The target was a DUF3291 domain-containing protein from Pseudanabaena: MLYLSVTRLKLKSFRYLLSFLFYTDQILREIRASEGYLQGKLMATHNLSMWTMTLWTSEESARNFYLSGSHQLAMEKISEWTSEAVHINHPTNWDQLPPWTDVTQLLANQGHFVPLTNPSENHLKRFITQPSLKFILKI

The starting design was a 79-residue minibinder: ELDFDSKDFTPEVFELIEYYISKASEKEGNKEPIKEAREVLKKLKRKKPSKRVLLLALFIFYAVFNGNGGFDFEFFEDF

The site was largely hydrophobic, spanning a helical stretch of the target, from Phe14 to Leu28, and neighboring strands carrying Met43, Ala44, Phe135 and Leu137. The binder covered it mainly with its second and third helices. All structures and outcomes here came from computation, and none was checked by experiment.

## Trial 1

With the binder swaps Ala63→Arg + Phe75→Ala, predicted affinity was far lower than at the start. Ala63, on the third helix, had rested against target Ala44 and Thr45, while Phe75, in a loop, had no stable partner. The variant found no reliable binding position, perhaps because a long, charged arginine could not fit where a methyl group had sat.

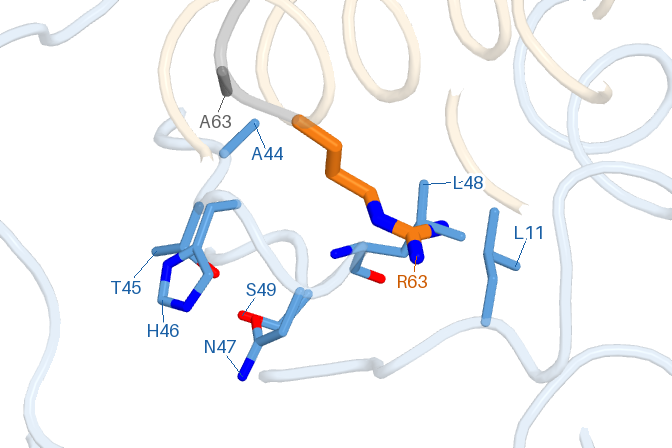
Ala63→Arg, overlaid on the earlier pose near target Ala44, Thr45 and His46, with the old side chain gray, the new one orange and target residues blue. Each close-up shows one of several predicted models, with close polar atoms joined by dashes; the discussion ignores those that don't recur across predictions.

## Trial 2

Phe4→Tyr + Lys47→Arg left computed binding essentially unchanged. Loop residue Phe4 had touched target Arg32, and tyrosine did not. On the second helix, arginine kept lysine's contact with target Phe22 but lost Leu18. Small gains elsewhere may have compensated, and the starting design remained the current lead.

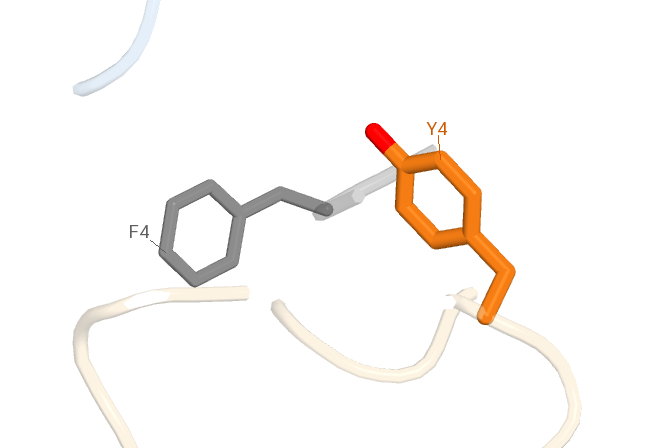
Phe4→Tyr, with the old binder overlaid on the new pose and no target residue near enough to draw.

## Trial 3

Asp5→Glu + Leu44→Tyr was strongly disfavored by the calculation, which could no longer place the binder with confidence. Loop residue Asp5 had made no lasting contact, whereas Leu44, on the second helix, had lain against target Leu18. The likelier cause was a bulky, hydroxyl-bearing ring crowding that hydrophobic contact.

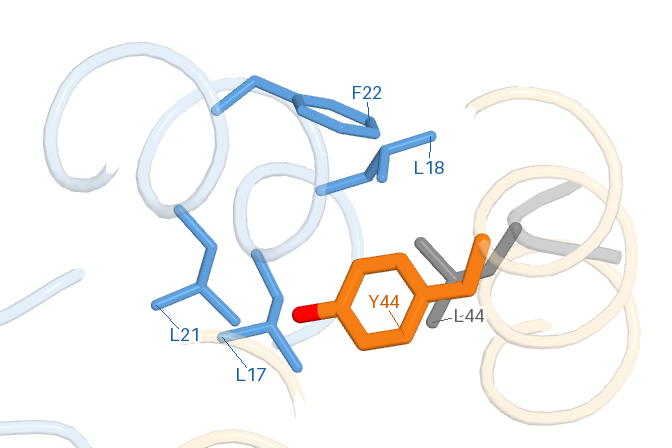
Leu44→Tyr beside target Leu17, Leu18, Leu21 and Phe22.

## Trial 4

For Phe59→Met + Phe73→Ile, predicted affinity was higher, and this design became the current lead. Phe59, on the third helix, had covered target Met43, Ala44 and Leu137. Methionine kept Met43 and Ala44 and reached Leu42, Met50 and Phe135, suggesting that a flexible chain followed this surface better than a rigid ring. In the loop, Ile73 met target Phe135, where Phe73 had lacked a regular partner. Either swap could have contributed.

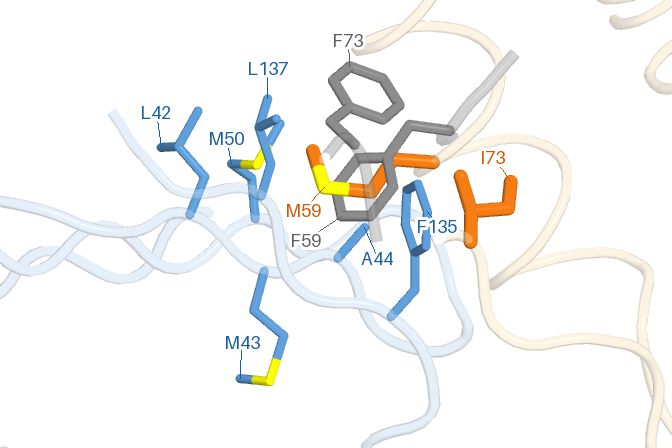
Phe59→Met + Phe73→Ile among target Leu42, Met43, Ala44, Met50, Phe135 and Leu137.

## Trial 5

Computed binding went up with Gly67→Pro + Phe75→Ala, and both swaps joined the current lead. Gly67 had made no consistent contact, but Pro67 formed a backbone hydrogen bond with target Lys134, possibly helped by a stiffer loop. Phe75 had by then settled against target Phe135 and Leu137. Alanine gave that up, while neighboring Glu74 gained target Ile136. Since Phe75→Ala was compatible with a gain here, Arg63 looked more responsible for the first trial's result.

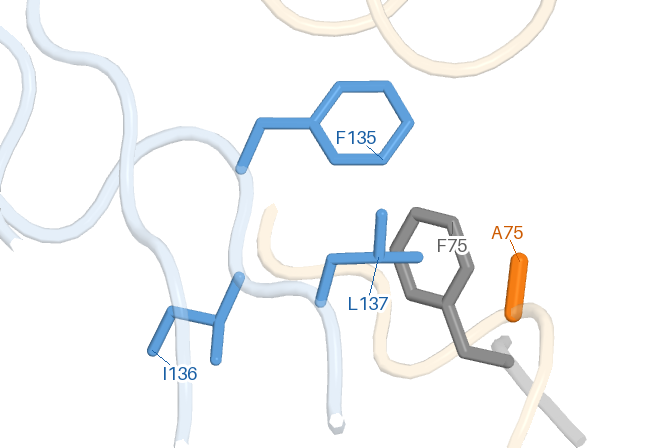
Phe75→Ala near target Phe135, Ile136 and Leu137.

## Trial 6

Glu36→Arg + Phe79→Met was expected to be a much weaker binder than the current lead. Glu36, on the second helix, had formed a salt bridge with target Arg15. Arginine reversed that charge and leaned on target Phe14 instead. At the binder's tail, methionine lost the hold Phe79 had on target Leu28 and Leu137, and Pro67's hydrogen bond also disappeared. Both swaps plausibly carried a cost.

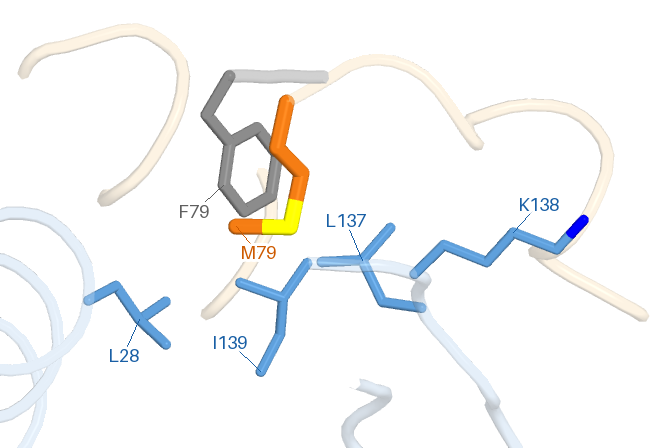
Phe79→Met near target Leu28, Leu137, Lys138 and Ile139.

## Trial 7

Pro33→Phe + Ala63→Arg sent computed binding sharply down. Pro33, on the second helix, had only grazed target Phe14, while Ala63 had nestled against target Ala44, Thr45 and Lys134. Neither replacement held a contact. The binder shifted, losing the Glu36 salt bridge and the Pro67 hydrogen bond, as might happen if arginine pushed the surfaces apart.

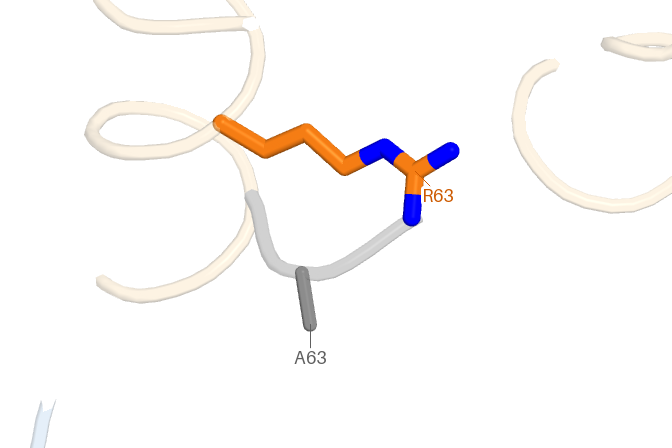
Ala63→Arg, with the old binder overlaid on the new pose and no target residue within drawing range.

## Trial 8

The calculation heavily disfavored Phe61→Tyr + Ala63→Arg and gave no dependable arrangement of the complex. Phe61, on the third helix, had pressed against target Phe14 and Leu17, a greasy setting for an added hydroxyl. With arginine also replacing the closely fitted Ala63, the tyrosine's own effect could not be judged.

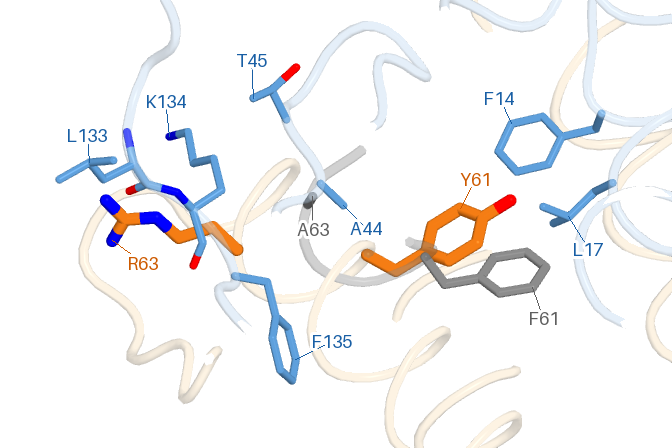
Phe61→Tyr + Ala63→Arg, overlaid on the earlier pose near target Phe14, Leu17, Ala44, Thr45 and Phe135.

## Trial 9

Predicted affinity was lower for Lys43→Leu + Asp72→Met. On the second helix, leucine firmed up lysine's faint contact with target Leu18. Loop residue Asp72 had been unengaged, whereas methionine touched target Met43, Trp100, Ile136 and Lys138 and made backbone hydrogen bonds with Leu137 and Ile139.

However, the binder moved. Glu36 lost its salt bridge, Leu56 left target Asp25, and Met59 left target Leu42. The new contacts apparently did not repay the disruption of the old ones.

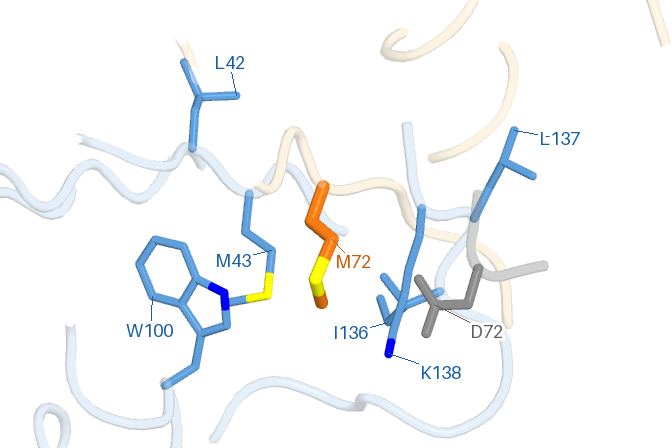
Asp72→Met, with the old binder overlaid on the new pose near target Met43, Trp100, Ile136, Leu137 and Lys138.

## Trial 10

With Ile60→Val + Phe61→Tyr, computed binding dropped steeply, and the binder's placement became uncertain. On the third helix, Ile60 had filled space against target Leu17, Phe20 and Met50, and Phe61 had covered target Phe14 and Leu17. Shortening one side chain or making the other more polar could have loosened this hydrophobic cluster.

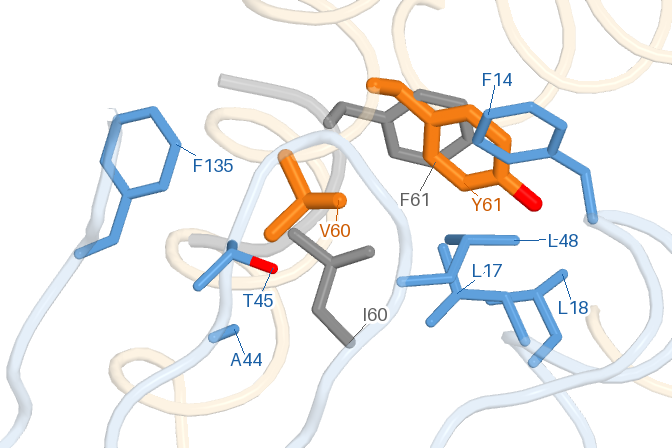
Ile60→Val + Phe61→Tyr near target Phe14, Leu17, Leu18 and Leu48.

## Trial 11

Pro49→Val + Ala63→Arg was expected to bind far more weakly, and no convincing complex emerged. Pro49 lay in a loop without a steady target partner, although replacing it might have altered the fold. Suspicion fell mainly on arginine at the tight spot beside target Ala44, Thr45 and Lys134.

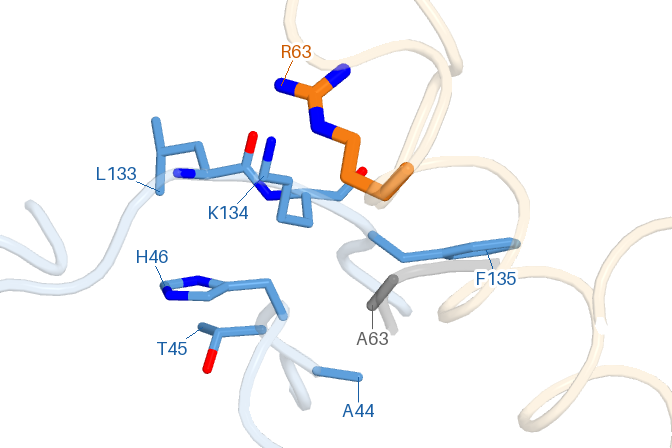
Ala63→Arg, overlaid on the earlier pose near target Ala44, Thr45, His46 and Lys134.

## Trial 12

Phe76→Asp + Glu77→Leu made no appreciable difference to predicted affinity, so the current lead stayed. In the binder's tail, position 76 traded a glancing contact with target Leu137 for one with Lys138. Glu77 had only brushed target Lys138, while leucine lay against Leu137 and bonded backbone to backbone with Lys138. Binder Ala75 added similar bonds to target Ile136 and Lys138. The contacts did not explain why this brought no gain.

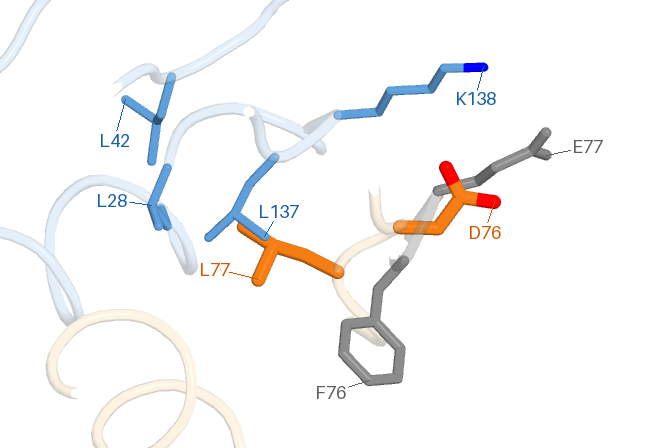
Phe76→Asp + Glu77→Leu, with the old binder overlaid on the new pose near target Leu28, Leu42, Leu137 and Lys138.

## Trial 13

Computed binding held about level with Ile60→Val + Phe65→Leu, and the pair was not kept. Valine retained target Leu17 and Met50 but lost Phe20. Further along the third helix, leucine took over phenylalanine's contact with target Phe14, and binder Val64 picked up target His46. Because valine was tolerated here, Phe61→Tyr became the likelier cause of the tenth trial's drop.

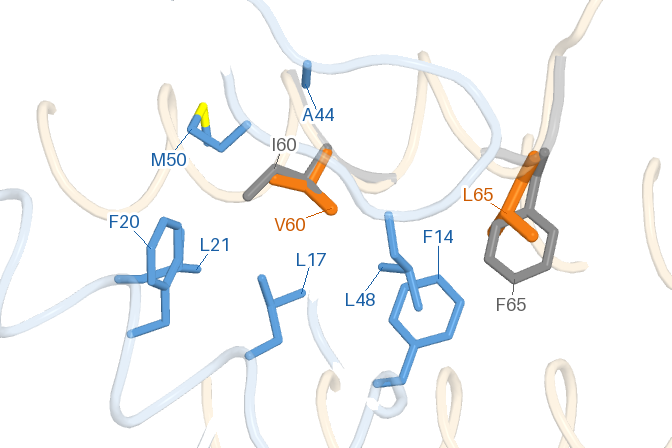
Ile60→Val + Phe65→Leu near target Phe14, Leu17, Phe20 and Met50.

## Trial 14

For Val53→Arg + Ala63→Asn, predicted affinity was much lower, with no trustworthy docking position. Val53, on the third helix, had sat against target Phe22 and Asp25. Arginine might have paired with that aspartate, but it also added considerable bulk. Asparagine, though uncharged, was larger and more polar than Ala63 and may have crowded target Ala44 and Thr45. The effects could not be separated.

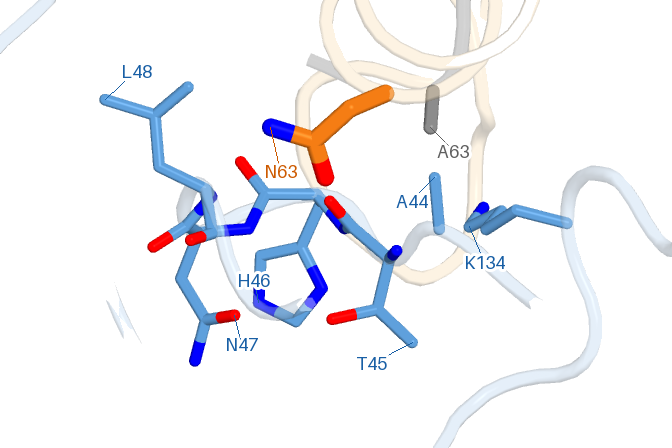
Ala63→Asn, overlaid on the earlier pose near target Ala44, Thr45, His46 and Lys134.

## Trial 15

Met59→Ile + Phe71→Asp was disfavored by the calculation. Met59 had spread across target Leu42, Met43, Ala44, Phe135 and Leu137, but isoleucine kept only Phe135. Binder Leu56 also lost target Asp25. Loop position 71 skimmed target Leu133 and Lys134 before and after, losing only a light touch on Phe135. The shorter reach of branched isoleucine seemed the better explanation.

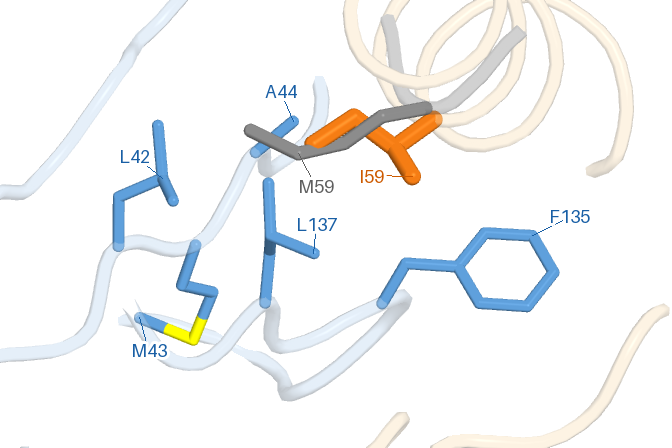
Met59→Ile near target Leu42, Met43, Ala44, Phe135 and Leu137.

## Trial 16

Ala37→Arg + Ala63→Asp was expected to be a far weaker binder, and its position on the target was unresolved. Ala37, on the second helix, had lain against target Phe14, and Ala63 against target Ala44, Thr45 and Lys134. Both swaps put larger, charged groups into close contacts. Changing the sign of the charge at position 63 brought no rescue, consistent with a need for a small, nonpolar residue.

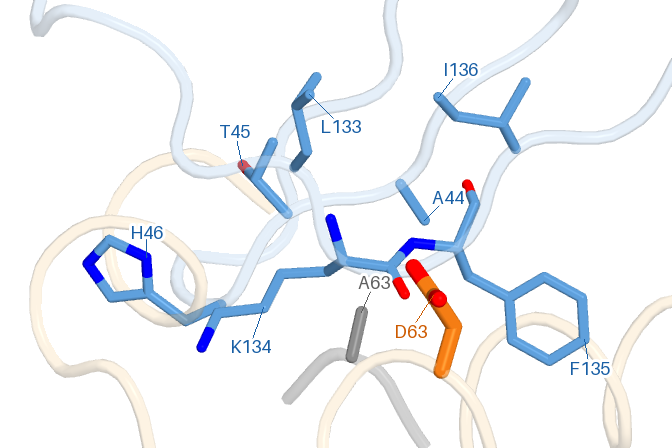
Ala63→Asp, overlaid on the earlier pose near target Ala44, Thr45, His46 and Lys134.

## What the predictions favored

The best design came from the fifth trial and carried Phe59→Met + Gly67→Pro + Phe73→Ile + Phe75→Ala. Its predicted affinity was far higher than at the start, and its interface was modelled with confidence.

Its sequence was: ELDFDSKDFTPEVFELIEYYISKASEKEGNKEPIKEAREVLKKLKRKKPSKRVLLLALMIFYAVFNPNGGFDIEAFEDF

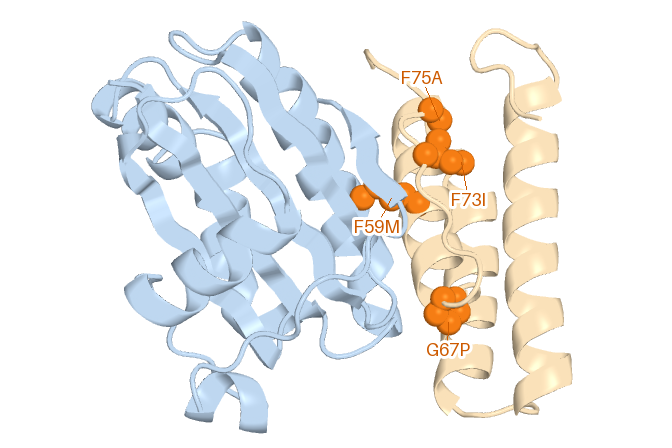
The whole final complex, with the target pale blue, the binder pale orange and side chains that differ from the start as orange spheres.

The predictions favored a closely fitting, hydrophobic third helix on the binder: flexible Met59 across the target's strands, small Ala63 against target Ala44 and Thr45, and Phe61 against target Phe14 and Leu17. Binder positions 60 and 65 accepted smaller nonpolar residues, while Ala37 and Leu44 supported the contact with target Phe14 and Leu18.

Around that core, the favored design paired Glu36 and Arg52 with target Arg15 and Asp25, respectively. Its Pro67 backbone bonded to target Lys134, Ile73 met target Phe135, and Phe79 covered target Leu28 and Leu137.

Since the swaps came in pairs, individual preferences remained inferences. The calculations argued most consistently against larger polar or charged residues at binder position 63. They also cautioned against tyrosine at 44 or 61, isoleucine at 59, charge reversal at 36, and new loop contacts that came at the price of displacing the helices.